The target was a probable molybdenum cofactor guanylyltransferase from Flavobacteriaceae.

Target sequence: MSFASNITAYILCGGASKRMQEEKGLVLYKGQPFVKHVIDAVRPITSNIYLVTFNEAYRQFGLELLPDFYSNKGPVGGIYTALKHSSTANNLILSCDIPEVSTKVVSKYIIANLSEADVTYVSNGTDNFPLIAAYSKTCLPIFEKALAQDNLKLRSAIEQLNCNRIIVEEEDQLALRNINTKEELQTLINETRDTLGN

Starting binder sequence: DADAGVEYEFYRRGDLVSAFILYRVDGRRLTTDIQGDRRRREYLLAVFDDDTGEGAPLDDFALRVDDDGDRITFRLFDRDRRLLFRVRAR

Structure prediction before any mutation:
Amino acid sequence: MSFASNITAYILCGGASKRMQEEKGLVLYKGQPFVKHVIDAVRPITSNIYLVTFNEAYRQFGLELLPDFYSNKGPVGGIYTALKHSSTANNLILSCDIPEVSTKVVSKYIIANLSEADVTYVSNGTDNFPLIAAYSKTCLPIFEKALAQDNLKLRSAIEQLNCNRIIVEEEDQLALRNINTKEELQTLINETRDTLGN
Amino acid sequence: DADAGVEYEFYRRGDLVSAFILYRVDGRRLTTDIQGDRRRREYLLAVFDDDTGEGAPLDDFALRVDDDGDRITFRLFDRDRRLLFRVRAR
Repeated sequence: MSFASNITAYILCGGASKRMQEEKGLVLYKGQPFVKHVIDAVRPITSNIYLVTFNEAYRQFGLELLPDFYSNKGPVGGIYTALKHSSTANNLILSCDIPEVSTKVVSKYIIANLSEADVTYVSNGTDNFPLIAAYSKTCLPIFEKALAQDNLKLRSAIEQLNCNRIIVEEEDQLALRNINTKEELQTLINETRDTLGN
Repeated sequence: DADAGVEYEFYRRGDLVSAFILYRVDGRRLTTDIQGDRRRREYLLAVFDDDTGEGAPLDDFALRVDDDGDRITFRLFDRDRRLLFRVRAR
């Protein structure tokens, strides 16, 4: 029985963050790069992990880099690149700016709710997180069409797909927080400071 | 039906099964998430600390599934072949 062979994980490391003025996935949180936190959350689920990026700095993490042939096409380009590469029916697609994501949240809300839907993604009830999600390989034609039409809005692609939207319980919602500014990062650090000064 | 100190949720839809099993190992609360297809005999397994959400390496565990058509028994073992839990459900 093979547990890890039925799912591949793709971490989207692309995207300029001019507000952070640095490579977003390499920003440190609690002494580790953002992307390392995401890698550590998925490694207990699958060994098939790819970093979607052209940036050679990500080789330091010891995972295969998957070049994003549609650079500057945003998450639509990254998802297309992942699905084109994948040989598994189910594919985790995770952004790198979610440093509080955990194995529990990915397992409990995404893996446990895989279905015949094209996309299984999480929500906090108000916001939807299509980059904390699993995509079926059957999504590939929709993303190919979006790129051919230069339609870079992920929401537009998602609206053409059958989706399973999973509401994350309040106690688990910290895992969904995207960090896009230094102020947001400092806020997260302050909210997660343990009493032992770590 | 489970050993003392083991709690679980089990759901079944046709050949698809879902189990969440909460148990203690060495003073830590662990959850095992099992998602499977009985017909294909394929099971996805994740083990994580229920309090911190931190995942444990998959190579540390072995899952055995005994399925007689009426009941499914899940047994999880560590690297030293210690039984961590047994859960029988239908």

All structures and binding outcomes here were predicted by computer, and none was measured in the lab.

## Mutant 1: Q35I

Binder Q35, on strand 3, rested against target I111 and A112. The Q35I mutant was dropped, with far worse predicted binding than the starting sequence. The model could not place it reliably on the target. Isoleucine might seem to suit these nonpolar neighbours, but the site may have needed glutamine's reach or polar tip.

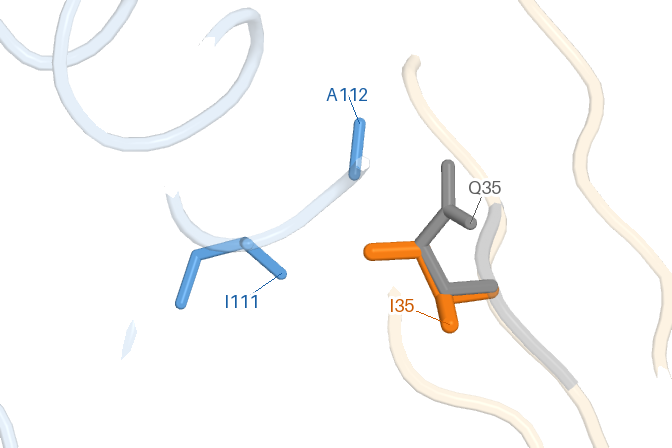
Q35I on the parent's pose near target I111 and A112, with the old side chain gray, the new one orange and target residues blue. Dashes in these pictures mark polar contacts in a single prediction; the description keeps to bonds found in a majority of the models.

## Mutant 2: A56F

Binder A56 sat in a loop and only grazed target P44. According to the model, A56F likely enhanced binding, and this mutant became the parent sequence. The phenylalanine still only grazed P44, so the contacts did not explain the gain.

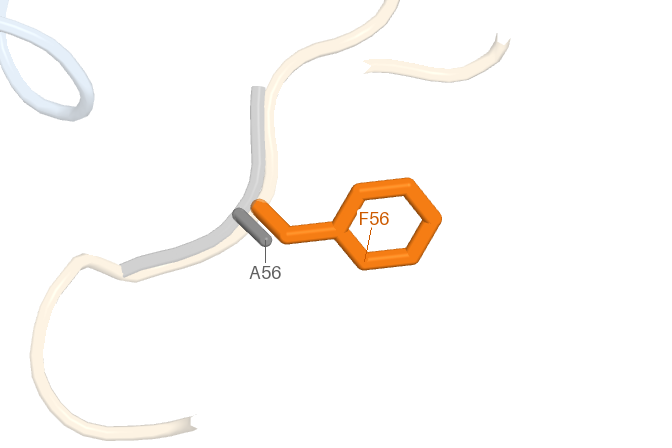
A56F, with no target residue close enough to be drawn.

## Mutant 3: F48L and F56Y

Binder F48, on strand 4, lay against target T103, K104 and S107, while binder F56 skimmed target P44. Together, F48L and F56Y sharply reduced predicted affinity and were discarded. No dependable complex emerged. Losing the broad ring at 48 was a plausible cause, although the added hydroxyl at 56 could not be ruled out.

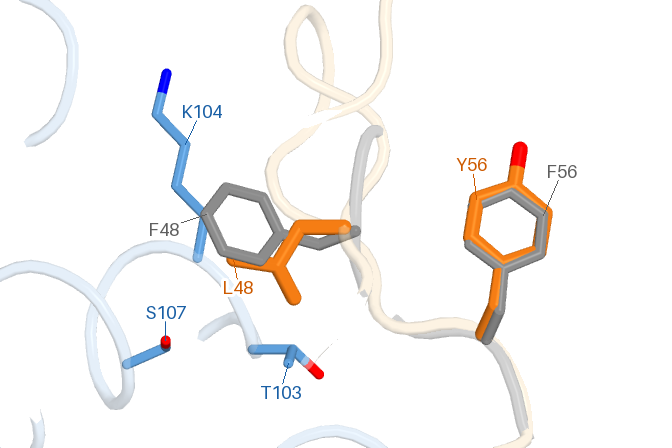
F48L and F56Y on the parent's pose, with target T103, K104 and S107.

## Mutant 4: Q35R and G55P

Binder Q35 touched target I111 and A112, and the loop backbone at binder G55 hydrogen-bonded to target T103. With Q35R and G55P included, the binder was predicted to fall far short of the parent sequence, which was retained. Its placement became uncertain. Arginine brings charge to a nonpolar patch, and proline restricts the backbone and removes its amide hydrogen, so either could have been responsible.

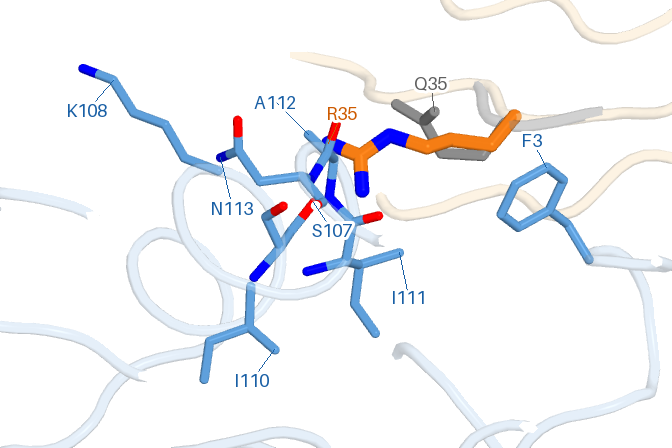
Q35R on the parent's pose, with target residues including K108, I111 and A112.

## Mutant 5: E42L and F56I

Binder E42, on strand 4, made only glancing contact with target A4, as binder F56 did with target P44. E42L with F56I was notable for severely impairing predicted binding, and neither change was kept. The model found no convincing arrangement. Such light contacts offered little explanation, though the pair did remove the phenylalanine that had helped earlier.

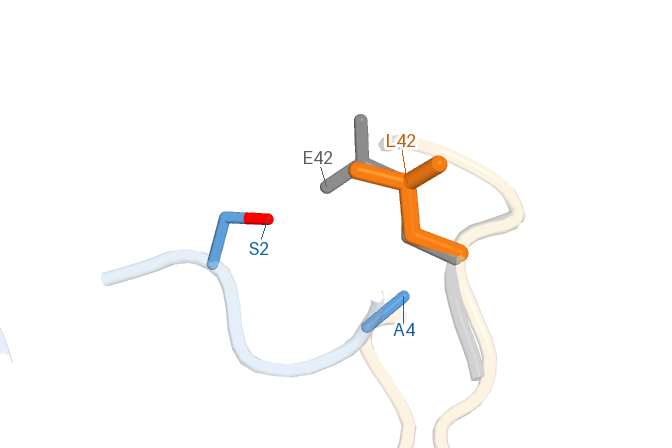
E42L on the parent's pose, with target S2 and A4.

## Mutant 6: F20W

Binder F20, on strand 2, leaned on target A112. Set against the parent sequence, F20W was inferior in predicted binding and was left behind. The tryptophan lay against target K108 instead, and binder D50 gained a salt bridge to target K104. The larger ring may have fitted poorly beside A112, at a cost the new bridge did not repay.

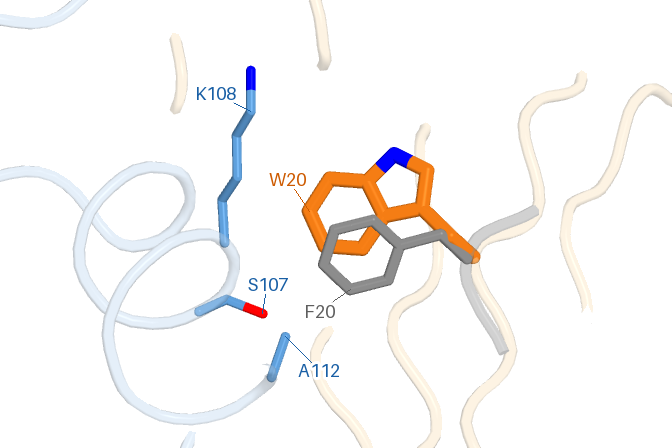
F20W with target S107, K108 and A112.

## Mutant 7: D37V

Binder D37, on strand 3, scarcely reached target M1. The D37V mutant was one to drop, as it was predicted to bind far worse. It had no well-defined position on the target, and the faint original contact did not account for so large a loss.

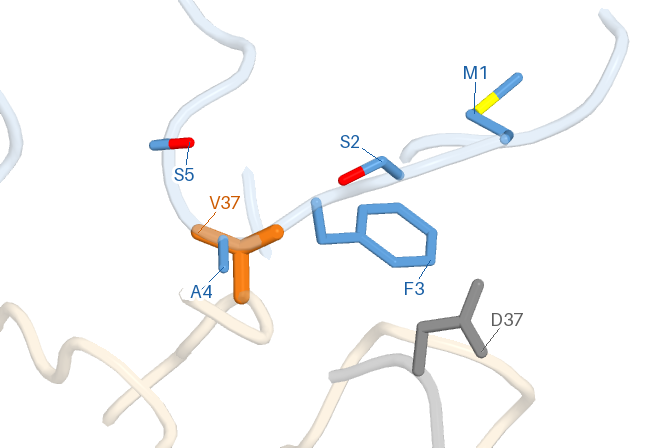
D37V on the parent's pose, with target M1 through S5.

## Mutant 8: A46V

Binder A46, on strand 4, was just within reach of target P44, I45 and S107. From what the model said, A46V likely enhanced binding greatly, and it joined A56F in the parent sequence. Valine settled against target I45 and S107, and binder L58 gained contact with target T46. The two extra methyl groups probably filled space that alanine had left empty, and valine also suits a strand.

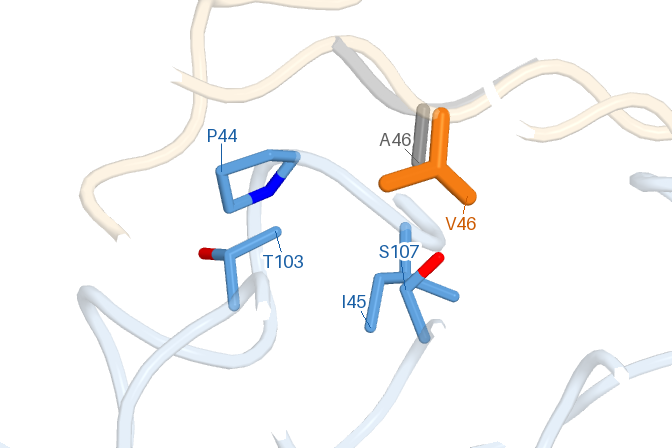
A46V with target P44, I45, T103 and S107.

## Mutant 9: V46F

Binder V46 nestled against target I45 and S107. For the modelled complex, V46F was a strongly affinity-reducing change, so valine stayed. No reliable binding mode remained. With alanine apparently too small and phenylalanine too large, the site looked like a shallow hollow.

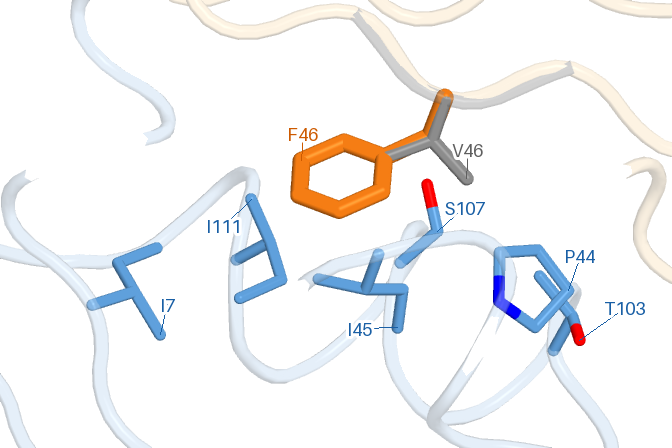
V46F on the parent's pose, with target residues including I45, S107 and I111.

## Mutant 10: L44V and G55R

Binder L44, on strand 4, contacted target A4 and I111, and binder G55 made its backbone hydrogen bond to target T103. As long as it carried L44V and G55R, the binder was expected to underperform the parent sequence badly, and both were rejected. The model could not settle on a complex. Valine may have been too short, or arginine may have crowded the loop.

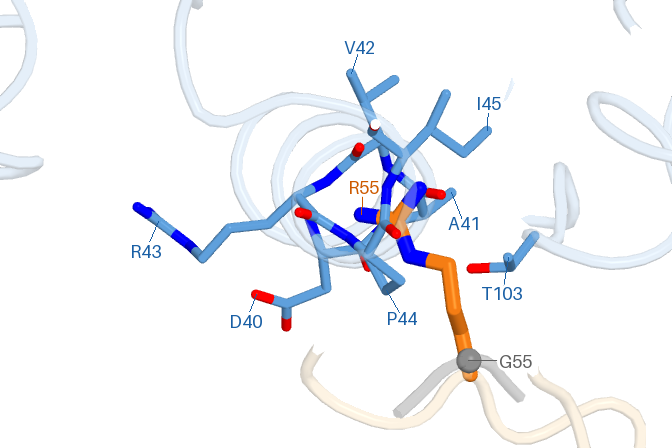
G55R on the parent's pose, with target D40 through I45 and T103.

## Mutant 11: G53N

Binder G53, in a loop, formed backbone-to-backbone hydrogen bonds with target T103 and K104. G53N merited a look because it greatly impaired predicted binding, and it was not carried forward. The mutant's docking was uncertain. Glycine probably allowed a close approach of the two backbones that a side chain would obstruct.

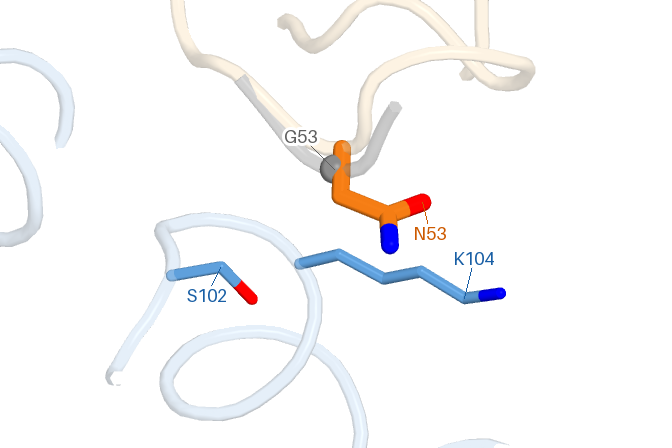
G53N with target S102 and K104.

## Mutant 12: Q35V and D50Q

Binder Q35 lay on target I111 and A112, while binder loop residue D50 held target K104 through a backbone hydrogen bond and a salt bridge. Compared with the parent sequence, the mutant with Q35V and D50Q was far inferior in computed binding and was set aside. V35 kept both neighbours and Q50 kept the backbone bond, but the salt bridge vanished, as did the bond from binder G55 to target T103. Removing the charge may have loosened the loop, though valine could also have contributed.

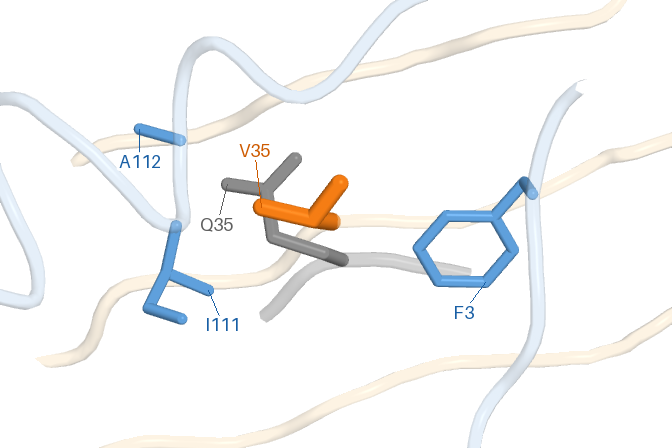
Q35V with target F3, I111 and A112.

## Mutant 13: D33Q and F48N

Binder D33, on strand 3, hydrogen-bonded to target S107, and binder F48 covered target T103, K104 and S107. The mutant with D33Q and F48N was dropped for much worse predicted binding. It gave no trustworthy complex. Small, polar asparagine probably could not replace the ring's packing, which agreed with mutant 3, although F48 was changed alone in neither.

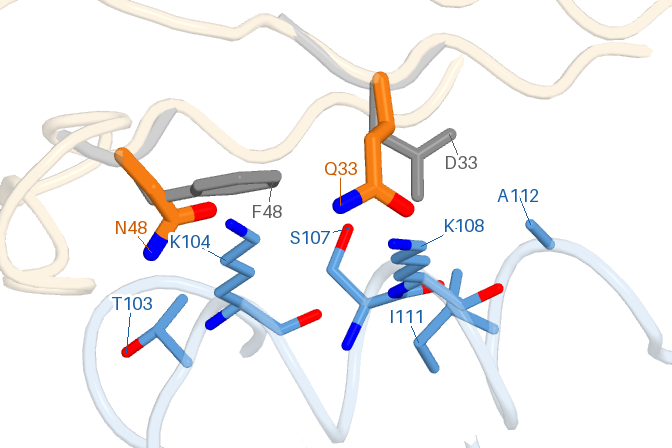
D33Q and F48N on the parent's pose, with target residues including T103, K104 and S107.

## Mutant 14: Q35I and F56H

Binder Q35 met target I111 and A112, and binder F56 brushed target P44. By the model's account, Q35I with F56H likely diminished binding greatly, and the parent sequence stood. The binder's position was unresolved. Q35I alone had already caused a large loss, so little could be learned about histidine at 56.

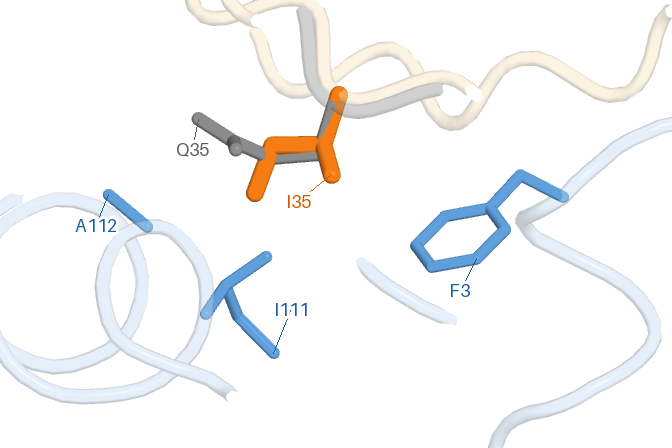
Q35I on the parent's pose, with target F3, I111 and A112.

## Mutant 15: Q35V and G55M

Binder Q35 sat against target I111 and A112, and the backbone of binder G55 bonded to target T103. In the computed complex, Q35V with G55M was heavily affinity-reducing, and neither was adopted. No clear binding mode appeared. Branching near the backbone at 35 or added bulk at 55 could each have spoiled the fit.

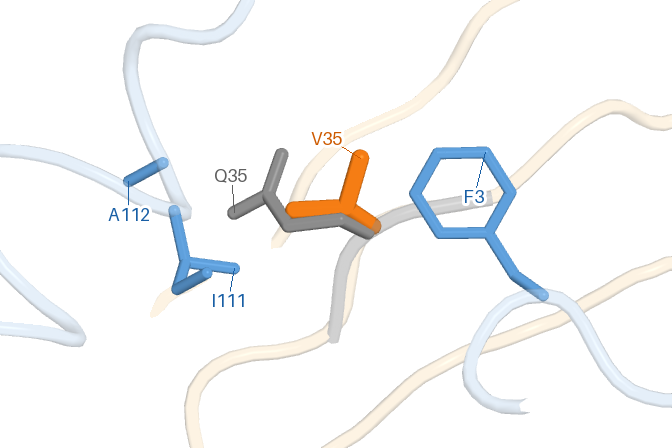
Q35V on the parent's pose, with target F3, I111 and A112.

## Mutant 16: G55S

Binder G55, with its backbone hydrogen bond to target T103, was changed on its own here. With G55S included, the binder was predicted to trail the parent sequence by a wide margin, so glycine remained. The model gave no secure placement. Since even serine was costly, the loop probably needed glycine's small size or backbone freedom, consistent with the proline, arginine and methionine mutants.

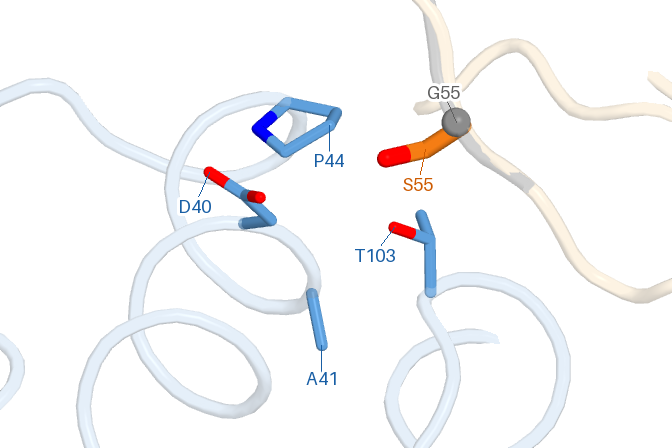
G55S on the parent's pose, with target D40, A41, P44 and T103.

## Mutant 17: F20Q and D33V

Binder F20 now rested on target K108 and A112, and binder D33 hydrogen-bonded to target S107. F20Q with D33V was worth noting because it improved predicted binding, and both entered the parent sequence. Q20 kept the A112 contact and hydrogen-bonded to the K108 backbone, while V33 fitted against target S107, I111 and A112.

Binder S18 gained a hydrogen bond to the backbone of target A112. Binder Q35 left A112 for target L114, touching it and bonding to its backbone, and binder L44 lost contact with target A4. Nonpolar packing on the helix, flanked by hydrogen bonds, probably suited this patch, but neither change could be credited alone.

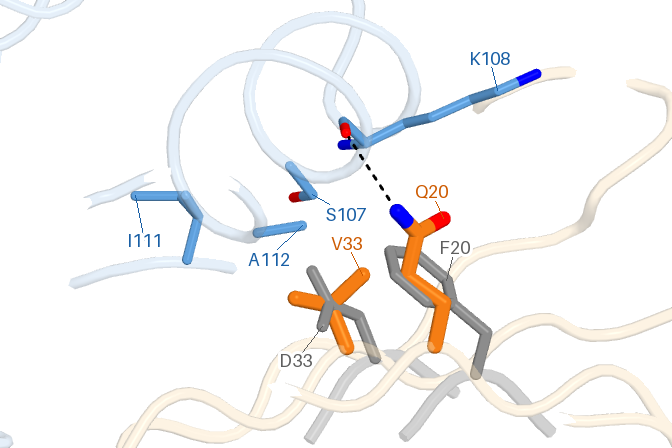
D33V and F20Q with target S107, K108, I111 and A112.

## Mutant 18: E42Q

Binder E42 lightly touched target F3 and A4. Set against the parent sequence, E42Q was about the same in predicted binding and was not kept. Glutamine only brushed target F3 and N6, suggesting that the charge mattered little at this edge of the interface.

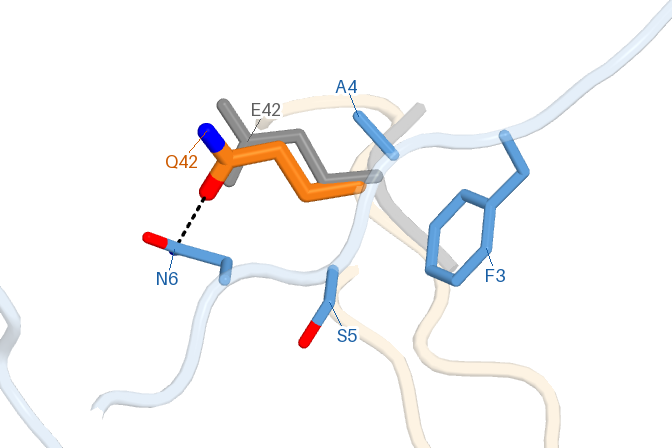
E42Q with target F3, A4, S5 and N6.

## The best design and what the target favored

The best design combined A56F, A46V, F20Q and D33V. It had a confidently modelled interface and was predicted to bind far better than the start.

Final binder sequence: DADAGVEYEFYRRGDLVSAQILYRVDGRRLTTVIQGDRRRREYLLVVFDDDTGEGFPLDDFALRVDDDGDRITFRLFDRDRRLLFRVRAR

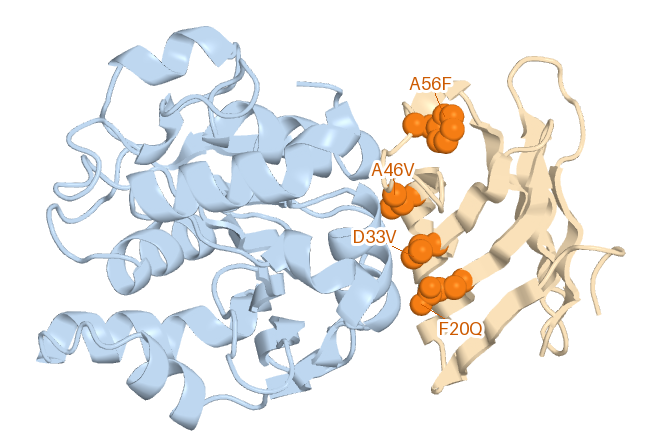
The whole final complex, with the target pale blue, the binder pale orange and side chains that differ from the start as orange spheres.

The predictions favored a closely fitted nonpolar centre on the binder's strands. The clearest case was valine at binder 46, against target I45 and S107, where alanine seemed too small and phenylalanine too large. Around it, binder V33 and L44 met target I111, binder F48 covered target K104 and S107, and binder L58 lay on target P44 and I45. Smaller residues at 44 or 48 fared badly, though only paired changes tested them.

At the rim, the favored design used neutral polar side chains, with binder S18, Q20 and Q35 bonding to the target backbone at A112, K108 and L114 respectively. Tryptophan at 20 was disfavored, as was every mutant that replaced Q35.

In the binder's loop, the predictions favored glycine at 53 and 55, probably to let the backbone reach target T103 and K104, and less certainly aspartate at 50. They also preferred phenylalanine to alanine at binder 56 and aspartate to valine at binder 37, so a position with little visible contact was not necessarily free to change.